Tuning a minibinder against an HxlR-family regulator

The target is a bacterial transcriptional regulator of the HxlR family: MAAKHQDEIRKPTAEITAGCAMGGLLEMLTRPWTLHILWLLSHNGAMRFGALRRAAEGISARILTLRLRTLEEKGFVSRTVKPTNPPEVTYAPTKRMAEMDGFMAQLHALSDKWKREDIGKYLHAADPIPATQPHSEEHDAAA

The starting design is a minibinder of 71 residues: SSDLVRRAYEALSRAKSPAEFQRELDRFLREARRRRRRAGGGGDDDDDDELAELMLIALVLFWQLFFSSNQ

This is the structural model for those sequences.
């Protein structure tokens, strides 16, 4: 009786492709200026191109355009054009950006955990599992 | 060396502005990519995993330092 589809062992390619998709997202987010632009939009809300360029001191208009285009394609930034004269173009963070904020808060908690584990490696010779586990109030960790 | 991510974490944690953070991150990312190219002959880890870990930790730190300061 052949085990049917679904549990069939896929080539590692499928998981590597998923990892590459995640890696592609990470690479895009860490390209020069991208984090700064996201921070500006999240902190200030909607901003026009010129305001973004001035706040991201040293960025060229070409690079800012490329970063905003990519962020819009990936759904992190929305672009609104009011058909005035001249046209008013603004960029704003999206719902996907808010989802990223929630994800990053959880990752921050993981980063703190990894830091403690690294300190623990310096302070011990064995692998204890002290069991003081997780539910640690899910409070927002302050930096 | 094999502690690239740790060194990056320490340096990025000290950044005082998004701009400084981004400059430091660019330096570490260039170093990680350079190591991957050399690792074709002698690197010490999976090149994609180290780079991905650096990127992920950088994102977490950036958010911690500059997005959650109001918590």
């Amino acid at each position: 009786m052949a085990a049917k589809h679904q549990d069939e062992i896929r080539k590692p390619t499928a998981e590597i492709t998923a990892g590459c998709a995640m890696g592609g997202l990470l690479e895009m987010l860490t390209r020069p200026w991208t984090l700064h632009i996201l921070w500006l939009l999240s902190h200030n809300g909607a901003m026009r191109f010129g305001a973004l360029r001035r706040a991201a001191e040293g960025i060229s208009a070409r690079i800012l355009t490329l970063r905003l285009r990519t962020l819009e394609e990936k759904g992190f930034v929305s672009r609104t054009v009011k058909p005035t004269n001249p046209p008013e173009v603004t960029y704003a963070p999206t719902k996907r950006m808010a989802e990223m904020d929630g994800f990053m808060a959880q990752l921050h908690a993981l980063s703190d955990k990894w830091k403690r584990e690294d300190i623990g490696k310096y302070l011990h010779a064995a692998d204890p599992i002290p069991a003081t586990q997780p539910h640690s109030e899910e409070h927002d960790a302050a930096a | 060396s094999s502690d690239l991510v740790r060194r990056a974490y320490e340096a990025l944690s000290r950044a005082k502005s998004p701009a400084e953070f981004q400059r430091e991150l660019d330096r570490f990312l260039r170093e990680a990519r350079r190591r991957r190219r050399r690792a074709g002959g002698g690197g010490d880890d999976d090149d994609d995993d180290e780079l991905a870990e650096l990127m992920l930790i950088a994102l977490v730190l950036f958010w911690q330092l500059f997005f959650s300061s109001n918590q």

The site is mostly helical and draws on two stretches of the target, roughly L26 to H43 and M97 to H108. Leucines, methionines and the tryptophans W33 and W39 offer nonpolar surface, mixed with polar residues such as E27, T30, H36 and D101. The binder meets it with its second and third helices. All structures and binding outcomes here come from computational prediction, and none from an experiment.

Each design is made from the working design, the best so far. Changes always name binder residues.

The first design makes S68→L in the binder's tail, where serine has no lasting contact with the target. Predicted binding is improved, and this becomes the working design. Leucine rests against target A105 and H108, probably extending the interface with nonpolar surface that serine cannot supply.

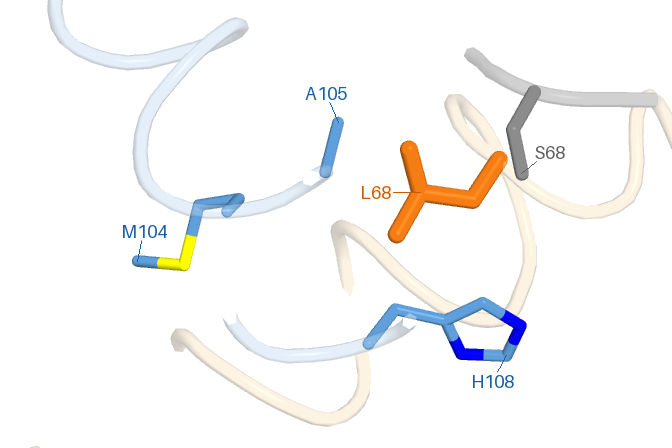
S68→L beside target M104, A105 and H108, with the old side chain gray, the new one orange and target residues blue. Dashes in these pictures mark polar contacts in a single prediction; only those that persist from model to model count as bonds in the text.

F62→W/F67→R replaces two rings on the third helix: F62 lies against target L35 and W39, and F67 against W39, S42 and M97. The pair is predicted to be very harmful. The new tryptophan trades target W39 for H36, and arginine finds no steady partner. Binder W63 also loses target M97, and binder L68 loses H108. Disrupted packing is the likely cause, and either change could contribute.

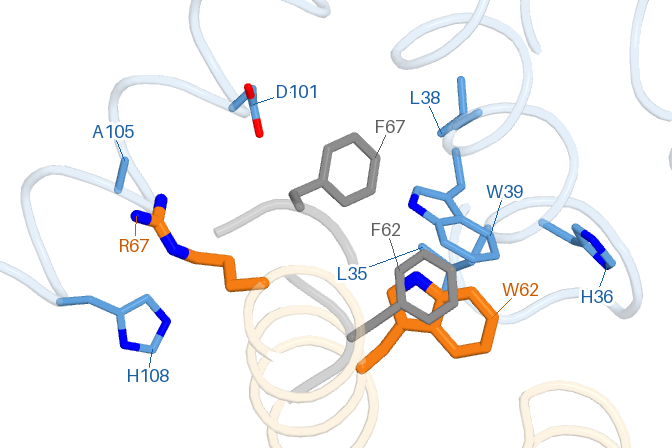
F62→W/F67→R with target L35, H36, L38 and W39.

P18→V/F62→Y alters the same F62 along with a second-helix proline that sits against target H36 and W39. Predicted binding is greatly reduced. The binder can no longer be placed reliably, leaving no contacts to show which change is responsible.

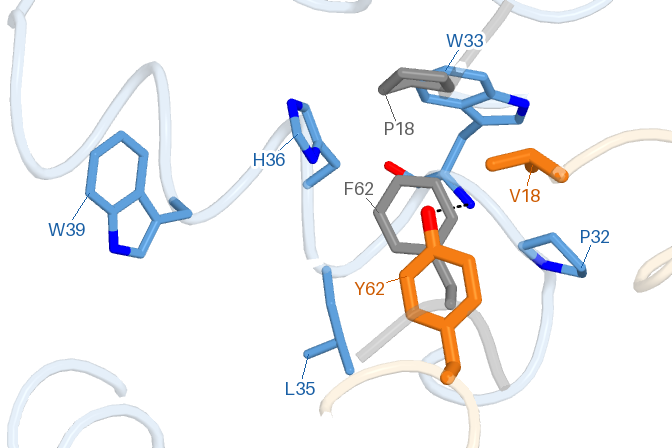
P18→V/F62→Y near target L35, H36 and W39.

In A19→V/F62→Y, the tyrosine change is paired with one at an alanine that only grazes target H36. This design is expected to be a much weaker binder, and its position on the target is uncertain. Tyrosine's hydroxyl may be awkward to bury beside target L35 and W39, but that change is never tried alone.

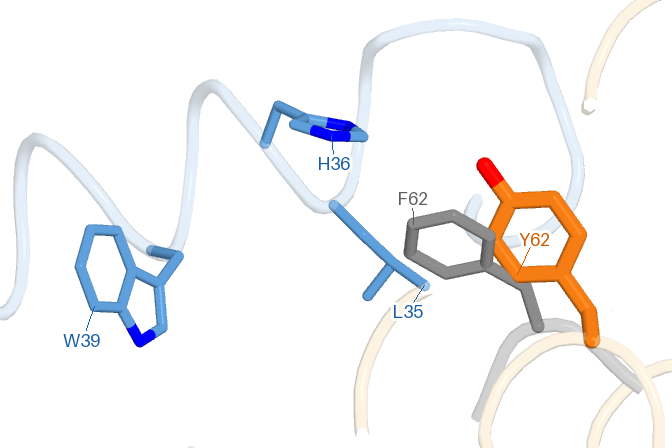
F62→Y beside target L35, H36 and W39.

P18→N changes only the proline that meets target H36 and W39. It is predicted to be very harmful, and no dependable complex emerges. Proline's compact nonpolar ring probably suits these aromatic side chains better than an amide does, and it may also hold the local backbone in shape.

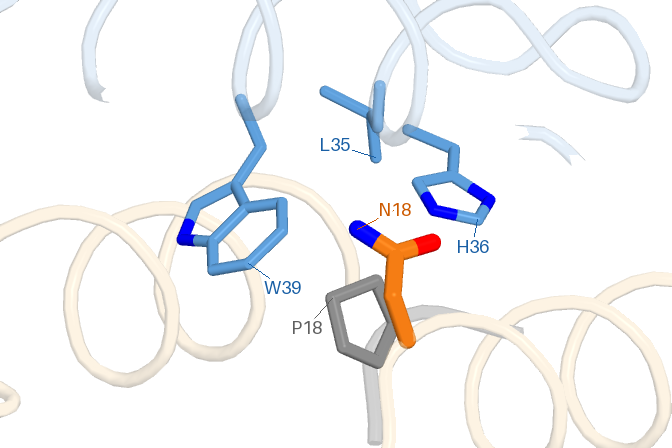
P18→N with target L35, H36 and W39.

Next comes F21→K/Q64→H. Binder F21 brushes target L35, while Q64 leans on target H108. Predicted binding is sharply reduced, with no clear placement of the binder. Lysine may disturb nonpolar packing between the binder's own helices, though its effect cannot be separated from the histidine's.

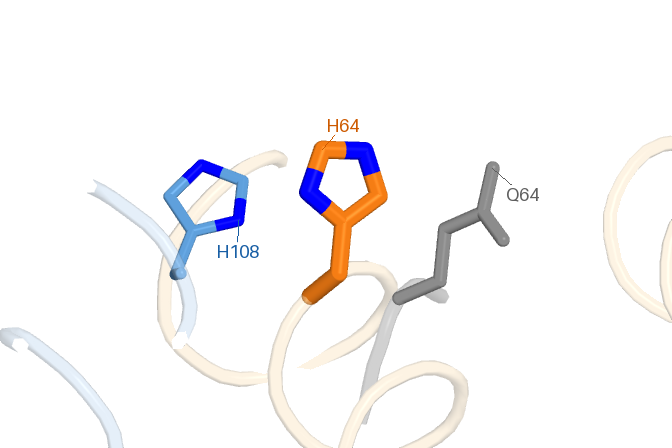
Q64→H beside target H108.

L59→Q replaces a third-helix leucine that touches target L29 and M104 in the working design. A far weaker binder is expected, and the modelled arrangement is unreliable. Glutamine is close to leucine in size, so the likely problem is a polar amide between two nonpolar side chains.

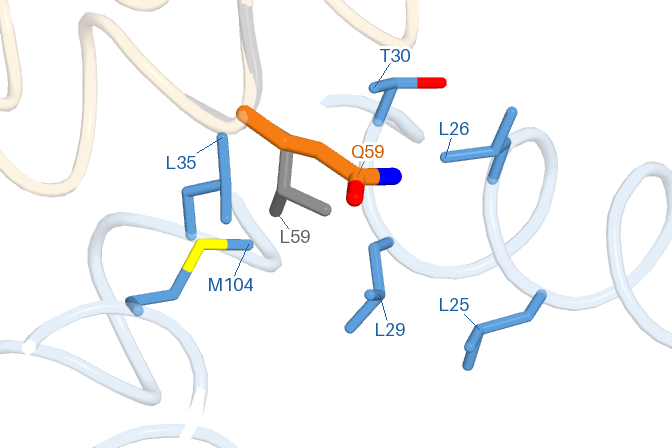
L59→Q among target L26, L29, L35 and M104.

A19→E puts an acid in place of the alanine that lightly touches target H36. The change is predicted to be strongly harmful. The binder has no well-defined position, so contacts offer no explanation, although there may be little room here for a long, charged side chain.

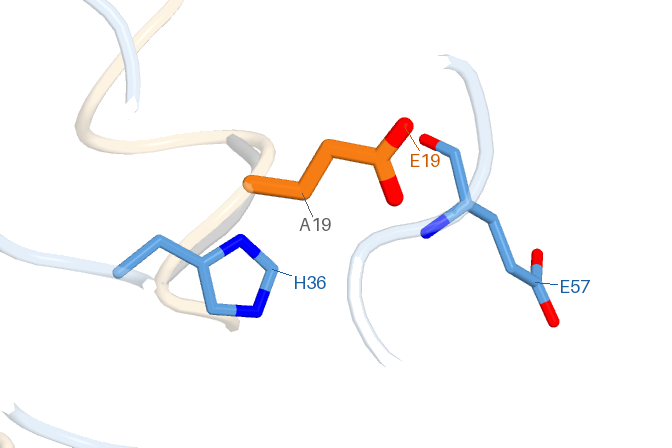
A19→E near target H36 and E57.

F66→L alters a third-helix residue that both lies against target W39 and hydrogen-bonds to it through the binder backbone. Predicted binding is reduced by a wide margin. Leucine still touches W39, but the hydrogen bond disappears, and binder F67 loses target W39, S42 and M97. New contacts from binder L59 and W63 do not compensate, suggesting that the ring helps seat this end of the helix.

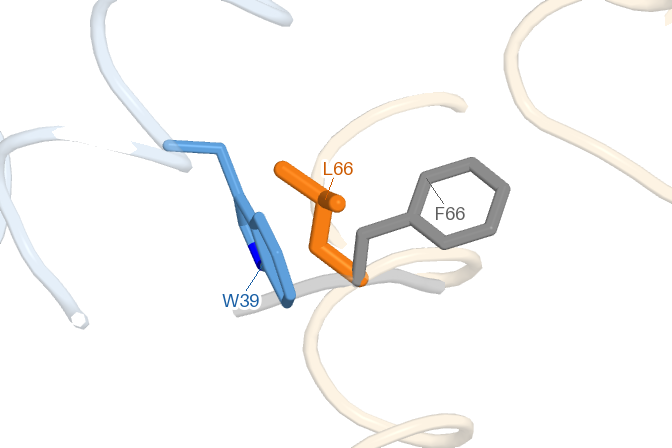
F66→L beside target W39.

P18→K/Q22→N/M55→L/Q71→Y spans the interface. On the target, the proline meets H36 and W39, and the methionine meets L26, E27 and T30. Binder Q22 touches target P32 and W33 and hydrogen-bonds to the W33 backbone, while binder Q71 has no regular partner. The set is predicted to be very harmful, leaving the binding geometry unresolved. Losing the proline is a plausible cause, given P18→N.

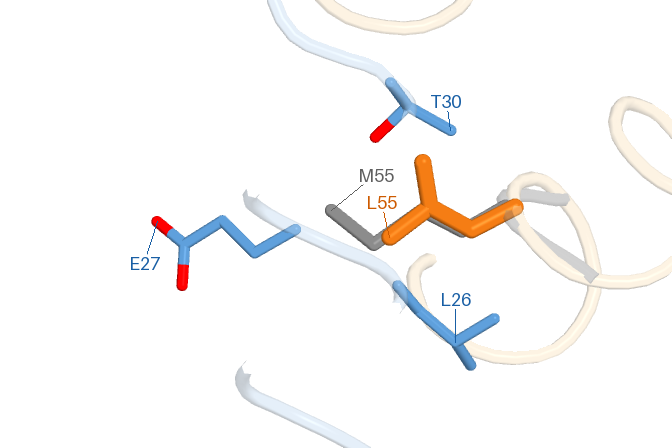
M55→L with target L26, E27 and T30.

P18→K/A19→G changes the adjacent proline and alanine, both next to target H36. This is expected to be a much weaker binder, with no trustworthy fit to the site. Exchanging a rigid pair for a flexible one may loosen the start of the second helix as well as remove packing.

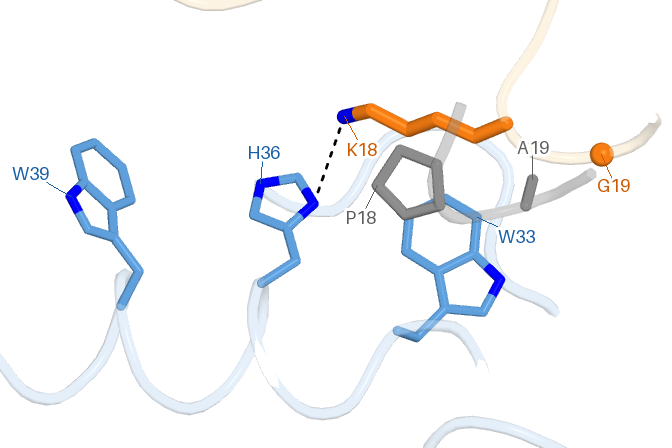
P18→K/A19→G near target W33, H36 and W39.

F62→W, now alone, enlarges the ring that contacts target L35 and W39. Predicted binding is greatly reduced, and the binder's placement becomes doubtful. Tryptophan is thus unfavorable even without F67→R. Together with the tyrosine designs, this suggests a space closely fitted to phenylalanine.

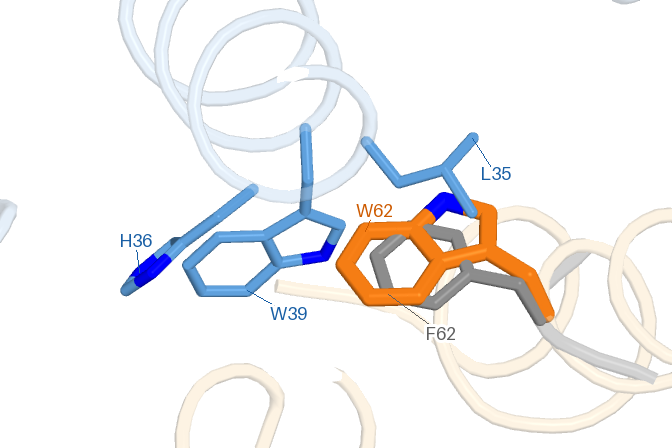
F62→W beside target L35, H36 and W39.

Q22→D/L59→V shortens the glutamine at target P32 and W33 and the leucine at target L29 and M104. The pair is predicted to be helpful, and both changes join S68→L in the working design. Aspartate keeps the P32 contact and the hydrogen bond to the W33 backbone, although binder D26 loses P32. Valine lies against target L26 and L29. A carboxylate is a good acceptor for a backbone NH, and valine, unlike glutamine, keeps position 59 nonpolar, so either could account for the gain.

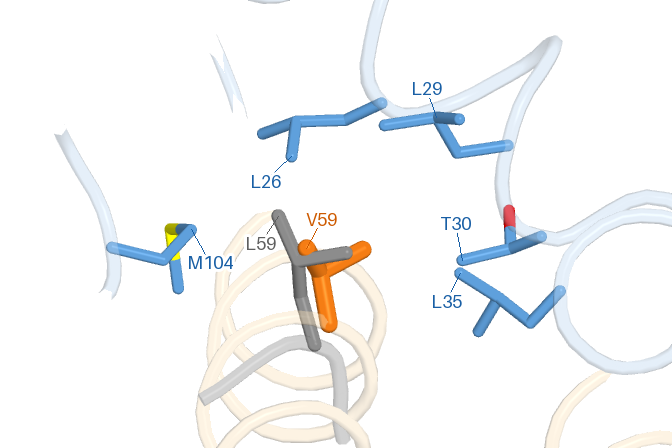
L59→V among target L26, L29, L35 and M104.

D3→E/V59→L/V60→A/W63→Y restores that leucine and alters other positions too. Binder D3 has no steady contact, V60 touches target M104, and W63 reaches target L35, M97, M100 and M104 while hydrogen-bonding to D101. Predicted binding is heavily reduced. Leucine meets target L29 and L35 and alanine meets L107, but tyrosine retains only M104, and binder F67 loses M97. The loss of tryptophan's broad surface and hydrogen bond is a likely reason, though it is not isolated.

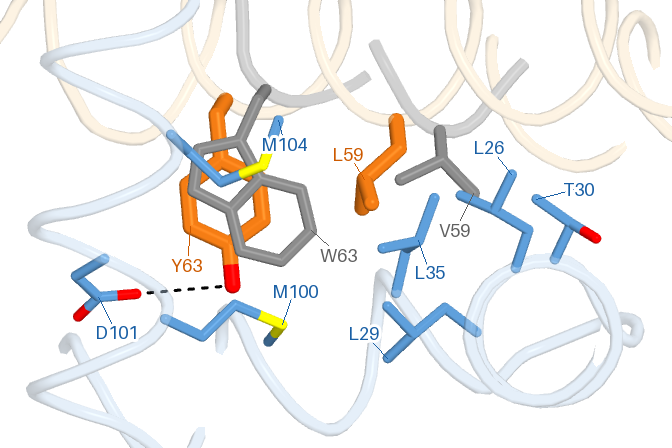
V59→L/W63→Y with target L29, L35, D101 and M104.

P18→V/A19→S/N70→L/Q71→Y changes the proline and alanine by target H36, plus two tail residues, of which only Q71 skims target H43. A much weaker binder is expected. Valine holds target H36 but misses the proline's other partner, W39. Serine makes no lasting contact, and the new tail only brushes target H43 and D101. The result again fits a preference for proline, without singling it out.

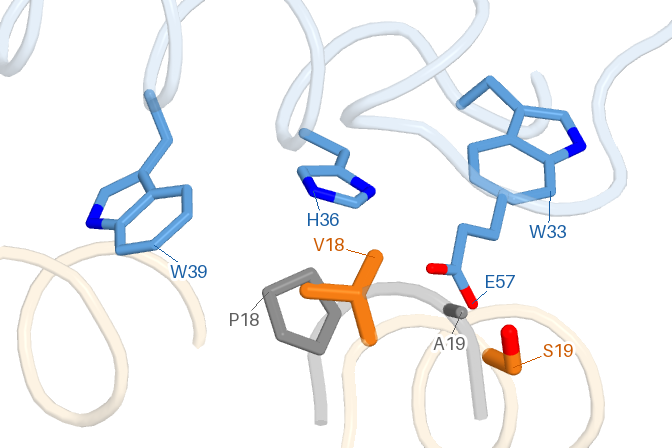
P18→V/A19→S near target W33, H36 and W39.

In R37→E/D49→K/Q64→S/F67→M, the first two changes reverse charges at positions with no stable target contact. Binder Q64 now only grazes target H108, and F67 lies against target W39, S42 and M97. Predicted binding is improved, and the working design takes on all four changes. Serine still grazes H108, methionine keeps W39 and S42, and binder W63 retains its hydrogen bond to target D101 but not its packing there. These contacts do not explain the gain. Methionine does appear to fill much of phenylalanine's role, which arginine does not.

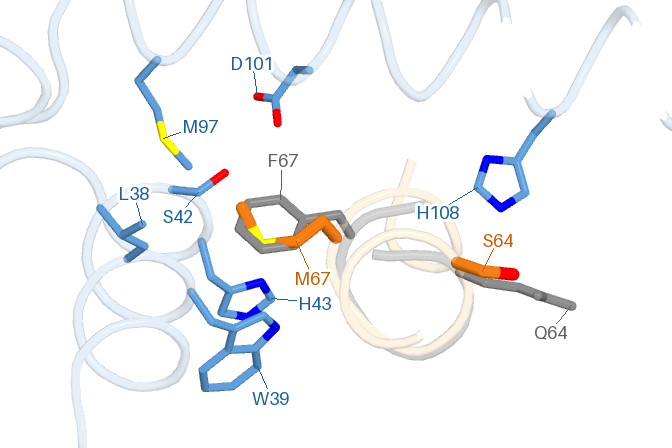
Q64→S/F67→M with target W39, S42, M97 and H108.

R36→M removes a charge on the second helix, where arginine just reaches target I16. The change is predicted to be very harmful. Methionine finds no steady partner and the binder shifts, so that its D22 loses the hydrogen bond to target W33 and its L68 loses target M104. The arginine may help set the binder's orientation, since its slight contact alone hardly explains the loss.

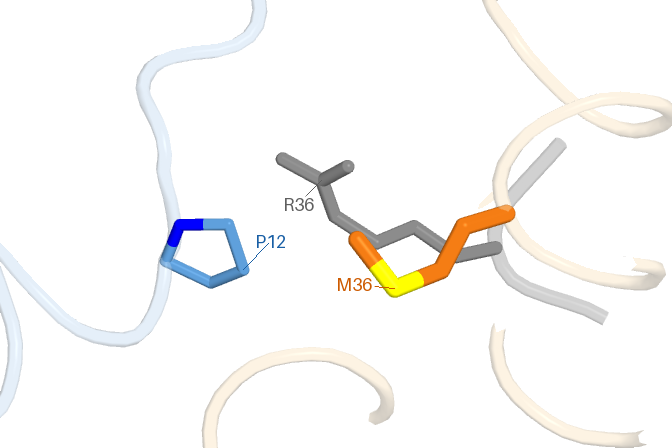
R36→M with target P12.

M55→F/W63→I replaces the methionine on target L26, E27 and T30 and the tryptophan that engages target M97, M100, D101 and M104. Predicted binding is far reduced, and the complex is too uncertain to read. Isoleucine can supply neither tryptophan's reach nor its side-chain hydrogen bond, although a rigid ring at position 55 could also be at fault.

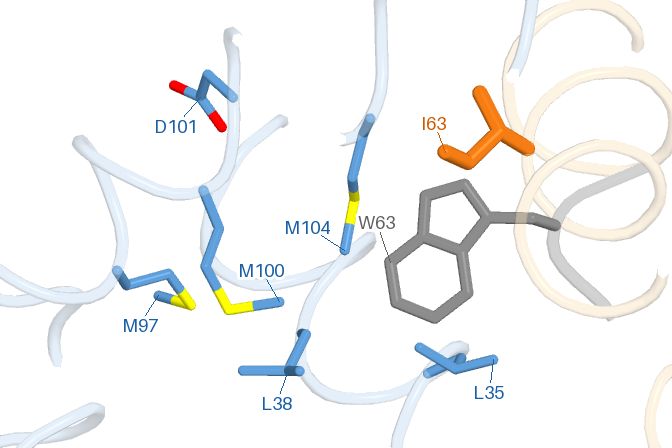
W63→I among target M97, M100, D101 and M104.

L54→I/M55→K changes the same methionine and a neighbor with no consistent target contact. The pair is predicted to be harmless but brings no clear gain, so the working design stays as it is. Lysine keeps target L26, E27 and T30 and adds a salt bridge to E27, while binder L29 loses target T30. Lysine's long carbon chain probably stands in for methionine, and the gain and loss may cancel.

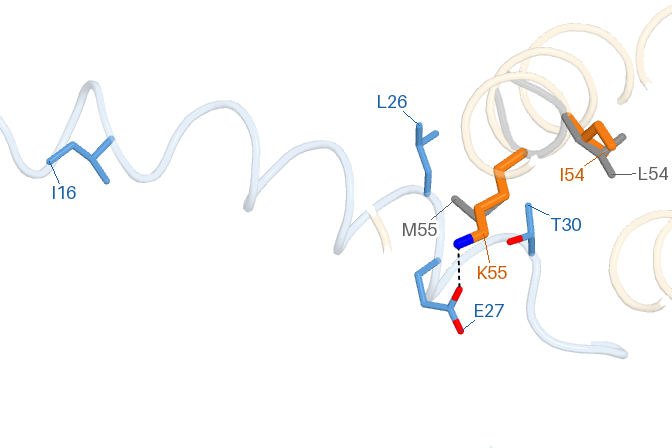
L54→I/M55→K near target L26, E27 and T30.

The best design carries Q22→D/R37→E/D49→K/L59→V/Q64→S/F67→M/S68→L and is expected to be a much stronger binder than the start, with a confidently modelled interface. Its sequence is: SSDLVRRAYEALSRAKSPAEFDRELDRFLREARRRRERAGGGGDDDDDKELAELMLIAVVLFWSLFMLSNQ

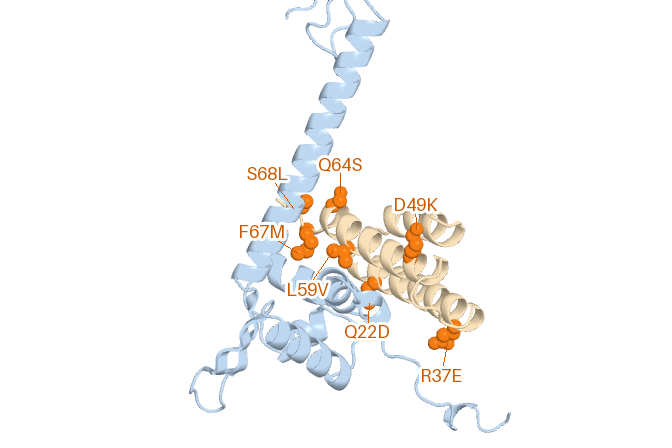
The whole final complex, with the target pale blue, the binder pale orange and side chains that differ from the start as orange spheres.

Against this target, the predictions favor a closely fitted nonpolar face on the binder's third helix. That means phenylalanine at 62 against target L35 and W39, phenylalanine at 66 beside W39, and tryptophan at 63 to span the target's methionines and hydrogen-bond to D101. Position 59 suits valine or leucine, 67 accepts methionine or phenylalanine, and leucine at 68 extends the face toward target A105. Position 55 accommodates a long, flexible chain, either methionine or lysine.

On the second helix, the predictions favor proline at 18 against target H36 and W39, alanine at 19, a hydrogen-bond acceptor such as aspartate at 22 for the target's W33 backbone, and arginine at 36. They argue against enlarging the ring at 62, removing the ring at 66, making 59 polar or replacing the proline, and against assuming that a residue with little target contact is free to change.